Designing an antibody Fv against a glutaredoxin domain-containing protein

This site on a glutaredoxin domain-containing protein from Bacilli mixes lysine- and arginine-rich helices with strands bearing aliphatic and aromatic side chains. A binder faces the problem of covering nonpolar surface while accommodating charges that are costly to remove from water.

Target sequence: MKTHAVLYTKPNCPACKMTTKWFDRLGYPYQNTYYGNADKSNTIDVSAEDKRKREWSQHKVERLKAKYHIQQLPLVKIVDDEGNLIEYWSGFRPNKINQYAN

Starting Fv: VH: QVQLVQSGAEVKKPGASVKVSCKGSGYIFRLNYIHWVRQAPGQRLEWIGEILPKVRTTKYNQKFKGRVTLTVDISASTAYMELSSLRSEDTAVYYCARETVITFLDVLGIWGQGTLVTVSS VL: DVVMTQSPLSLPVTPGEPASISCRSSQSLFEFDPDSDLNWYLQKPGQSPQLLIYGNSNRFSGVPDRFSGSGSGTDFTLKISRVEAEDVGVYYCMQNFDPELTFGQGTKVEIK

The predicted pose of the binder on its target:
């Protein structure tokens, strides 16, 4: 059964960086949805547009956390060739990654 | 091929309850949100609620709070929607739907065939 | 509560001609995100709804390329470049910005 990962990530997220790095090292295919404007450490909004961008991205991240009952990103979904969810987890889980990537 | 197959049509009297089933196949039932949506004759689609079978957490449209209960039987790969204190306005086709996976949340890609519930005296 | 308002509610069409359906939300749905919170469904006569467009502009699997979605903020449009007979049915927009999902009233497309 061929599978791939679907990731949801944000900036300033060490677990996100480790997760993508681990998939890259193992040559395992993945799609990454990156909420780049969700960086809460960037508190300077120079325009109303910048504030809206940040708030939208933060909203999307909060919805992911609430929906999947997780405290942190990344959210990692393992999906089969037909687009069916096989497993999901949050955070950096190298044992889980190794299970799917060879 | 993912399928959602619902139970048959029901006729109920006002004040009664109805329980509609939705059997999923072709995917891992416990990992995927099931939503319920209804459509009264000539009316728009109306979201009722959702359940994640693995943890059984639910969210309900406030309109139905207190009258609707969503449950699952994971061993049977079946979701249930029970609506109590039925009124004539509850006459509708009730659909179950599964979320798509690779997109953002709450996109309903796979739908059951619908279950007509008629409430009449 | 995010209110979705469609227009027109009834749309008689001639096969081969374009069609356009509008959807307006009571609050902004799409500005700066990789995913817009606006989706389109078609319910053909006697059938269950089927997903056409997700994330404002992405066609779902198996949906012909004559269907396209566009828009931003509060104003969204579904276009059918050349209507075919099998395109009859009721079209609904839906928002997934708020967890309590809401649909538009529907636009009934019929052959005139």
């Amino acid at each position: 059964m061929k599978t791939h990962a679907v990731l949801y990530t944000k900036p300033n997220c060490p677990a996100c960086k480790m997760t993508t790095k681990w998939f890259d090292r193992l040559g395992y295919p993945y799609q990454n949805t990156y909420y780049g404007n969700a960086d809460k450490s960037n508190t300077i909004d120079v325009s109303a547009e910048d504030k809206r961008k940040r708030e939208w991205s933060q909203h999307k991240v909060e919805r992911l956390k609430a929906k999947y009952h997780i405290q942190q990103l990344p959210l990692v979904k393992i999906v089969d060739d037909e687009g069916n969810l096989i497993e999901y987890w949050s955070g950096f889980r190298p044992n889980k990654i190794n299970q799917y990537a060879n | 091929q993912v399928q959602l197959v619902q139970s048959g049509a029901e006729v109920k009297k006002p004040g009664a309850s109805v329980k509609v089933s939705c059997k999923g196949s072709g995917y891992i039932f416990r990992l995927n949100y099931i939503h319920w949506v209804r459509q009264a004759p000539g009316q728009r689609l109306e979201w009722i609620g959702e359940i994640l079978p693995k943890v059984r957490t639910t969210k309900y449209n406030q309109k139905f709070k207190g009258r609707v209960t969503l449950t699952v039987d994971i061993s049977a790969s079946t979701a249930y929607m029970e609506l109590s204190s039925l009124r004539s306005e509850d006459t509708a086709v009730y659909y179950c739907a599964r979320e798509t996976v690779i997109t953002f949340l709450d996109v309903l890609g796979i739908w059951g065939q619908g279950t007509l519930v008629t409430v009449s005296s | 509560d995010v209110v979705m308002t469609q227009s027109p509610l009834s749309l008689p069409v001639t096969p081969g001609e374009p069609a356009s359906i509008s959807c307006r939300s009571s609050q902004s749905l799409f500005e700066f995100d990789p995913d817009s919170d606006l989706n389109w469904y078609l319910q053909k006569p006697g059938q269950s709804p089927q997903l056409l467009i997700y994330g404002n502009s992405n066609r779902f699997s198996g949906v012909p390329d004559r269907f396209s979605g566009s828009g931003s903020g509060t104003d969204f449009t579904l276009k059918i470049s050349r209507v075919e007979a099998e395109d009859v049915g009721v079209y609904y927009c839906m928002q997934n910005f708020d967890p309590e999902l809401t649909f538009g009233q529907g636009t009934k497309v019929e052959i005139k």

Binder residues are marked VH or VL, and unmarked residues belong to the target. Numbering runs sequentially along each chain, without an antibody numbering scheme. Every structure and every effect on binding here is computed rather than measured. Each candidate is made from, and compared with, the parent, meaning the best design so far.

1. VH V101, in CDR-H3, lies against V79 and L85. What does VH V101->E do? Prediction: binding weakens. Glutamate forms a salt bridge with K77, but its loop loses contacts with Q31, L64 and Y68. Placing charge beside nonpolar residues may cost more than the pairing returns.

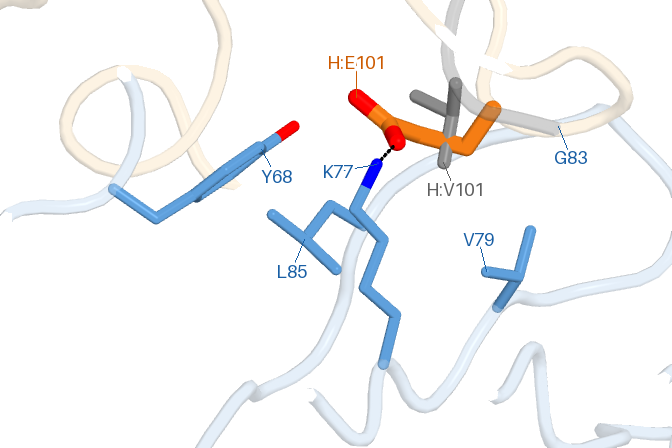
VH V101->E near K77, V79 and L85, with the old side chain gray, the new one orange and target residues blue. Here and below, any dashes link polar atoms that lie close in one sampled model; a bond that most other predictions lack is treated as absent in the text.

2. The backbone of VH T103 hydrogen-bonds to Y8. How does VH T103->L fare? Prediction: the complex is destabilized. Leucine only grazes Y8, and the loop's backbone bonds to Y8, Q31 and K77 disappear, suggesting that extra bulk displaces it.

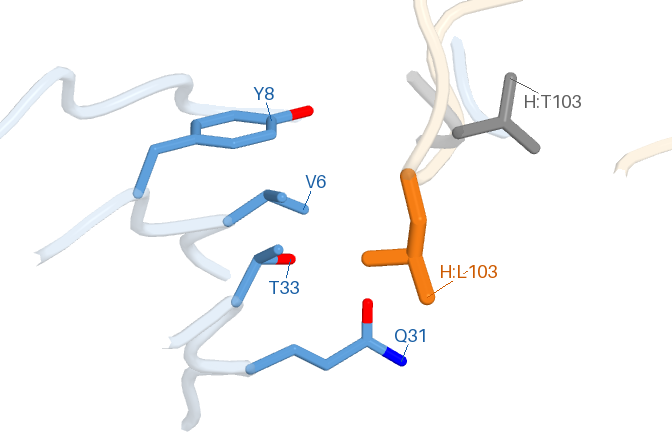
VH T103->L beside V6, Y8, Q31 and T33.

3. VL E31 rests on W56. What follows from VL E31->S? Prediction: binding is essentially unchanged. Serine makes no lasting contact, but VL F30 now meets W56, perhaps compensating. The parent stays.

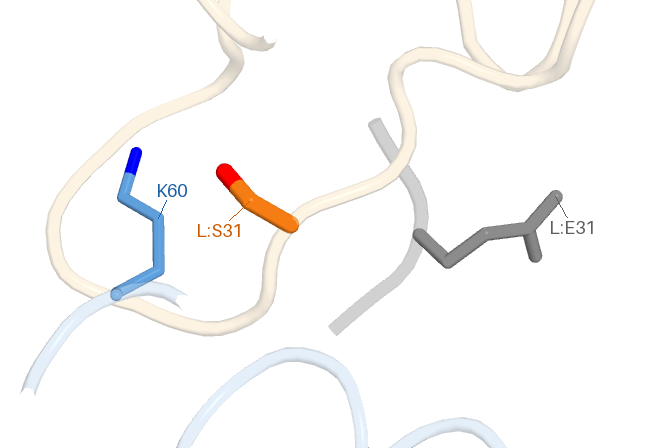
VL E31->S near K60, with the old binder overlaid on the new pose.

4. VH F104 touches K60, R63 and L64; VL F32 touches E49, R52 and K53; VL D35 grazes Y35 and K60; VL F97 contacts W56, H59 and R63. What about VH F104->V + VL F32->Y + VL D35->I + VL F97->Y? Prediction: stability is similar, and the parent stays. VL Y32 hydrogen-bonds to E49, while CDR-H3 trades backbone bonds to Y8, Q31 and K77 for bonding with G83. Gains and losses may cancel.

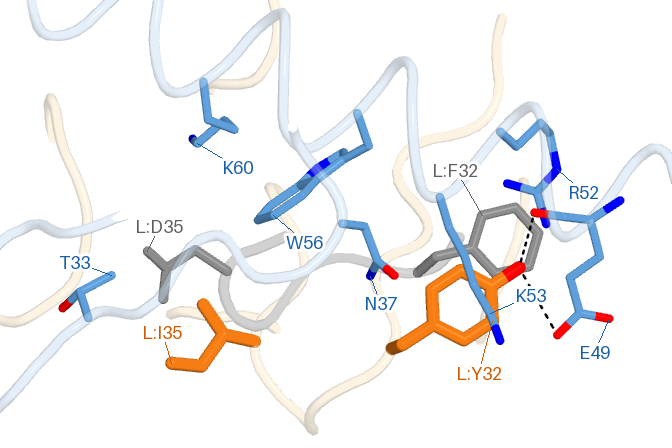
VL F32->Y + VL D35->I with E49, R52, K53 and K60.

5. VH L108 has no persistent target contact. Does VH L108->I matter? Prediction: this is a poorer binder. Isoleucine also stays off the target, yet CDR-H3 loses backbone bonds to Q31 and K77. Branching nearer the backbone may reshape the loop.

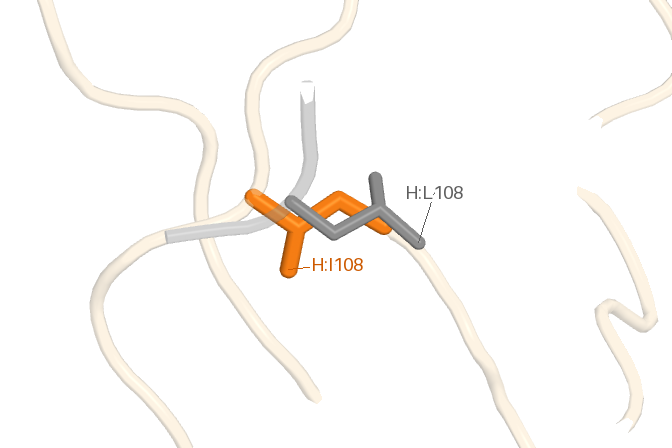
VH L108->I, with no target residue close enough to draw.

6. VH Y27 meets N84, VH T57 hydrogen-bonds to H69, VH F104 touches K60, R63 and L64, and VL F30 skims W56. What results from VH Y27->W + VH T57->H + VH F104->Y + VL F30->W? Prediction: binding holds level, and the parent stays. The N84 and H69 contacts persist, while VH Y104 only brushes Y8 and K77. New packing against Y68 and Y88 may offset lost bonds to Q31 and K77.

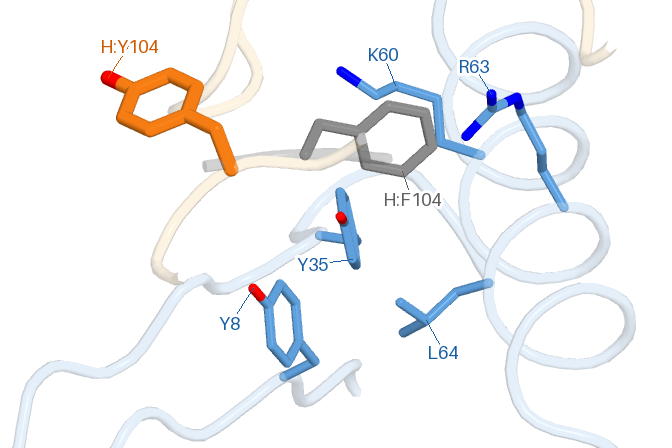
VH F104->Y among Y8, K60, R63 and L64.

7. The VH F104 ring still lies against helical K60, R63 and L64. What does VH F104->G do? Prediction: it stabilizes the complex, making this candidate the parent. Glycine scarcely reaches Y8, and VH T103 loses its bond there, so contacts do not explain the gain. Reduced crowding or greater backbone freedom might.

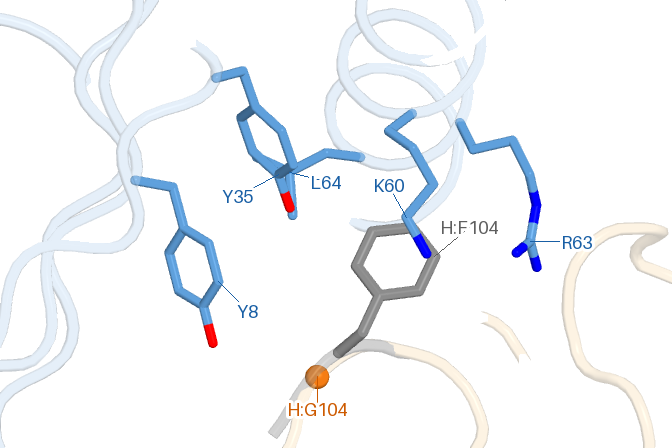
VH F104->G among Y8, K60, R63 and L64.

8. VH G26, in CDR-H1, just brushes N84. How does VH G26->S compare? Prediction: binding is weaker. Serine is equally peripheral, and VH I102 loses contact with V6. The local contacts offer no clear cause.

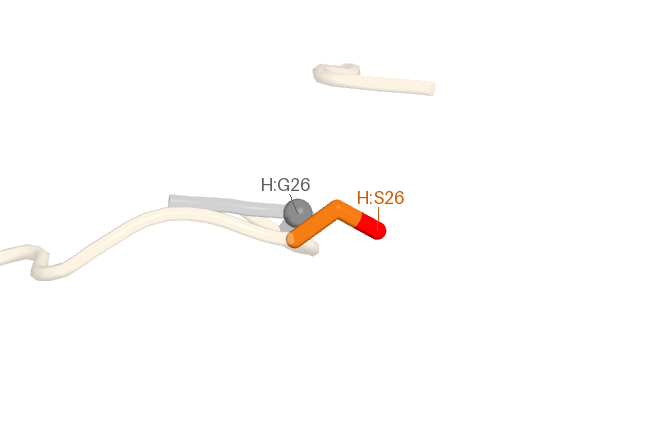
VH G26->S, with no target residue within drawing range.

9. VH L31 touches L85 and I86, VH I102 contacts V6, V79 and Q31, VL F30 meets W56, and VL P99 meets R63. What about VH L31->W + VH I102->S + VL F30->W + VL P99->W? Prediction: together they destabilize the complex. VH W31 extends to E87 and Y88, and VL W99 to A66 and K67, but VH S102 gives up V6 and V79, and VL W30 hardly meets W56. Lost nonpolar packing may outweigh the additions, though no single substitution can be blamed.

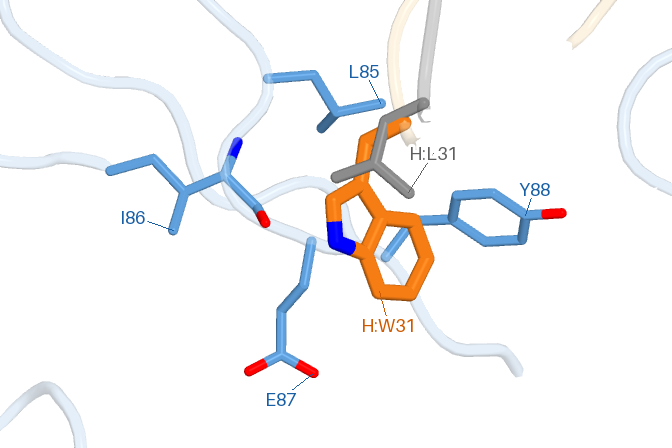
VH L31->W along L85, I86, E87 and Y88.

10. VH Y27 grazes N84, VH D106 pairs with R63 and K67, VL D35 hydrogen-bonds to Y35, and VL F97 covers W56 and H59. What follows from VH Y27->L + VH D106->Y + VL D35->Y + VL F97->Q? Prediction: the candidate is a poorer binder. VH Y106 touches K67 without either salt bridge, VL Y35 lacks the bond to Y35, and VL Q97 keeps W56 but leaves H59. Losing charge pairing along the basic helix plausibly contributes.

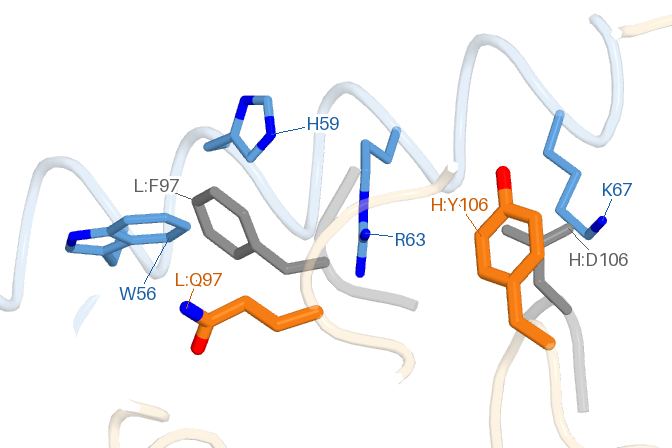
VL F97->Q + VH D106->Y with W56, H59, R63 and K67.

11. VH I28 sits against I86. What is the effect of VH I28->M? Prediction: binding weakens greatly. Methionine still meets I86, while CDR-H3 loses its backbone bond to K77 and its packing against V6. The stiffer, branched isoleucine may help position the binder, although the contacts hardly account for so large a drop.

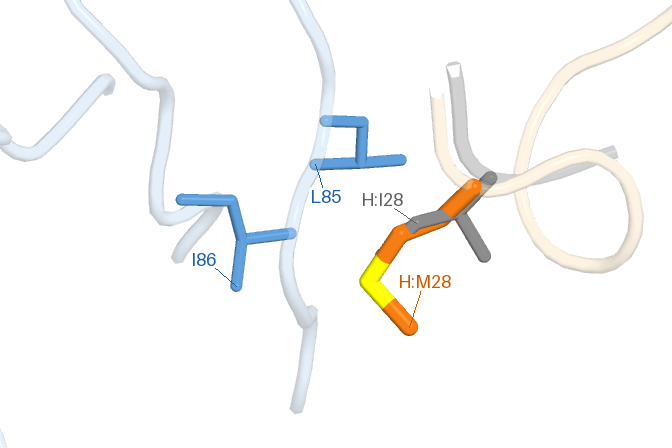
VH I28->M beside L85 and I86.

12. In this parent, VH T103 has no lasting target contact. How does VH T103->G fare? Prediction: binding strengthens, and this becomes the parent. Glycine only skims Q31, but VH T100 and VH V101 engage G83, and VH N32 bonds to the L85 backbone. The VH E50 salt bridge to K67 goes, as do the VH V101 bond to K77 and its packing on L85. Since leucine here was unfavorable, a small, flexible residue probably helps the loop settle.

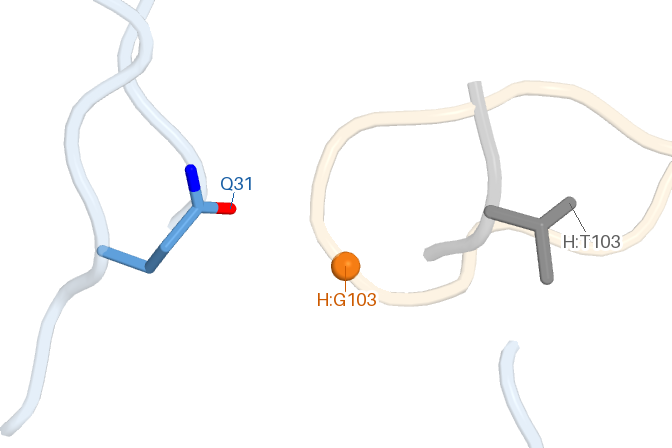
VH T103->G near Q31, with the old binder overlaid on the new pose.

13. VL F32 now lies against R52, K53 and W56. What does VL F32->Y change? Prediction: stability is comparable, and the parent stays. Tyrosine keeps the same partners, though VL E31 leaves W56. The hydroxyl apparently adds little to the ring.

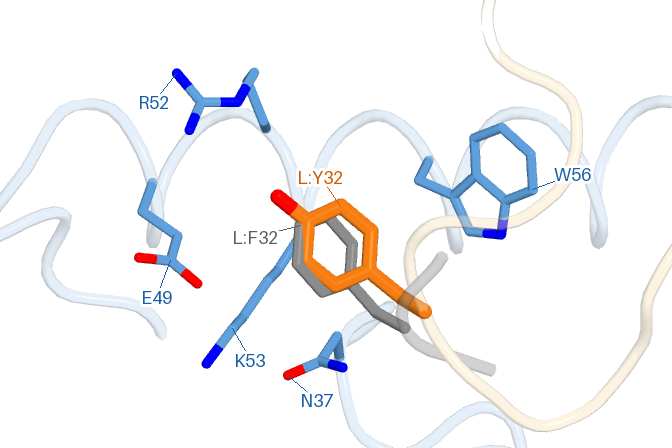
VL F32->Y with R52, K53 and W56.

14. VL D35 hydrogen-bonds to Y35 and holds K60 through a salt bridge and a backbone bond. What about VL D35->Q? Prediction: binding is about the same, and the parent stays. Glutamine merely brushes T33 and K60. The lost polar contacts may be worth little more than contact with water.

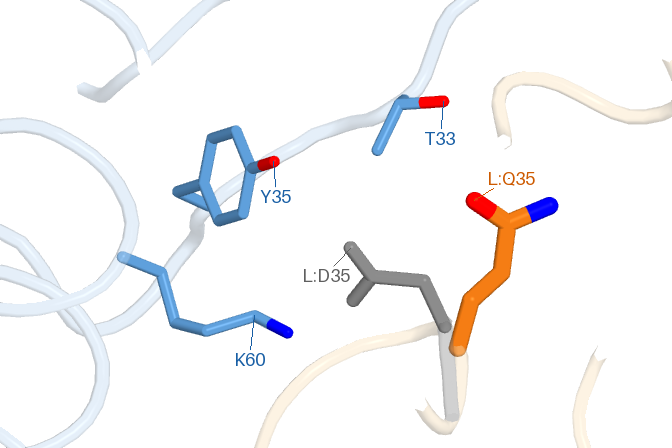
VL D35->Q near T33, Y35 and K60.

15. The VH G104 backbone now hydrogen-bonds to Y8 and Q31. What happens with VH G104->Y? Prediction: the complex is destabilized. Tyrosine gains packing against Y8 and T33, but the Q31 bond goes, along with some CDR-L1 packing against Y35 and W56. A ring here seems to hinder the overall fit.

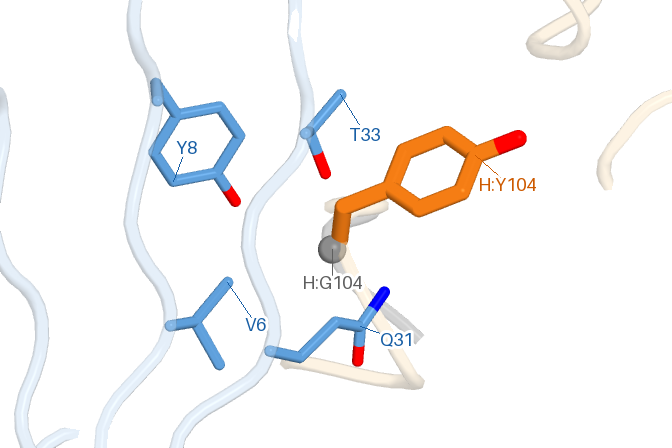
VH G104->Y beside Y8, Q31 and T33.

16. VL F97, in CDR-L3, touches W56, H59 and K60, and its backbone bonds to R63. How does VL F97->Y compare? Prediction: it is an equivalent binder, so the parent stays. Tyrosine exchanges K60 packing for a backbone bond to H59 and keeps the rest, suggesting that either ring serves.

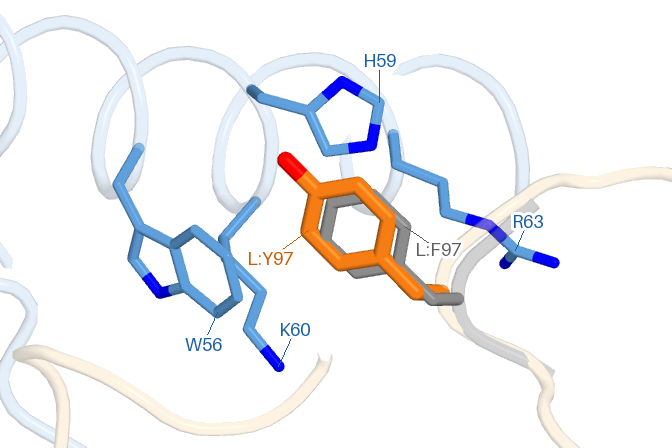
VL F97->Y with W56, H59, K60 and R63.

17. VH N32 and VH Y33 bond to the backbones of L85 and K67 respectively, VH T57 touches H69, and VL P99 now lacks a steady partner. What results from VH N32->H + VH Y33->H + VH T57->V + VL P99->D? Prediction: this is a better binder and becomes the parent. Both histidines keep the backbone bonds, with VH H32 adding N84 and VH H33 adding Y68. VH V57 stays on H69, neighboring VH residues gain packing against Y68, L85 and Y88, and VL D99 forms a salt bridge with R63, although VL D35 loses its bridge to K60. Charge pairing and broader packing may both help, but their shares cannot be separated.

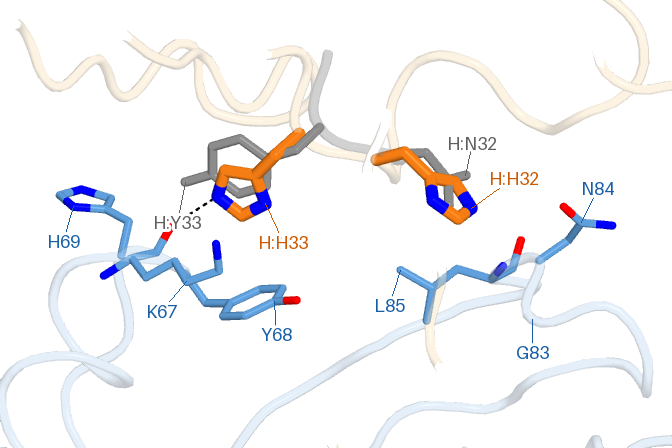
VH N32->H + VH Y33->H with K67, Y68, N84 and L85.

18. VL D33 rests against Y35 and W56 and hydrogen-bonds to W56 and S57. What does VL D33->E do? Prediction: binding shows no clear change, and the parent stays. The longer glutamate keeps S57 and bonds to N37 while leaving Y35 and W56, apparently an even trade.

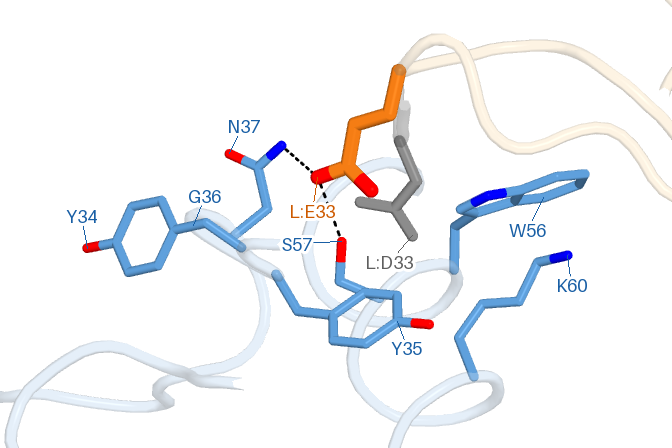
VL D33->E among Y35, N37, W56 and S57.

The best design overall is candidate 17, carrying VH N32->H + VH Y33->H + VH T57->V + VH T103->G + VH F104->G + VL P99->D. It is a far better predicted binder than the start, with a confidently modelled interface.

Final Fv: VH: QVQLVQSGAEVKKPGASVKVSCKGSGYIFRLHHIHWVRQAPGQRLEWIGEILPKVRVTKYNQKFKGRVTLTVDISASTAYMELSSLRSEDTAVYYCARETVIGGLDVLGIWGQGTLVTVSS VL: DVVMTQSPLSLPVTPGEPASISCRSSQSLFEFDPDSDLNWYLQKPGQSPQLLIYGNSNRFSGVPDRFSGSGSGTDFTLKISRVEAEDVGVYYCMQNFDDELTFGQGTKVEIK

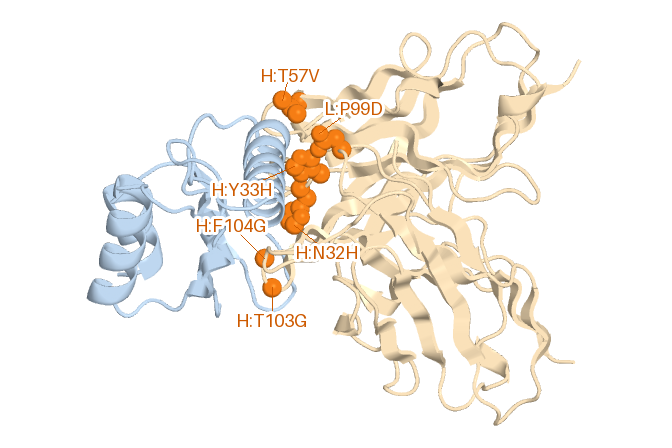
The final complex, with the target pale blue, the binder pale orange and side chains that differ from the start as orange spheres.

On this target, the predictions favor carboxylates facing the basic residues: VL D99 at R63, VH E99 at K67, VH D106 at K77, VL D37 at K60 and VL E31 at R52. Not every salt bridge is needed, as VL D35 suggests. They favor branched nonpolar side chains at VH I28, VH L31 and VH V101 against V79, L85 and I86. Phenylalanine or tyrosine serves at VL 32 and VL 97 along the helical surface. As part of a group, histidines at VH 32 and VH 33 suit the backbones of L85 and K67, with valine at VH 57 against H69.

In CDR-H3, the predictions favor glycine at VH 103 and VH 104. They argue against bulk at those positions, glutamate at VH 101 and, less certainly, removing the VH D106 charge. Even mild-looking substitutions at VH G26, VH L108 and especially VH I28 are predicted to weaken binding.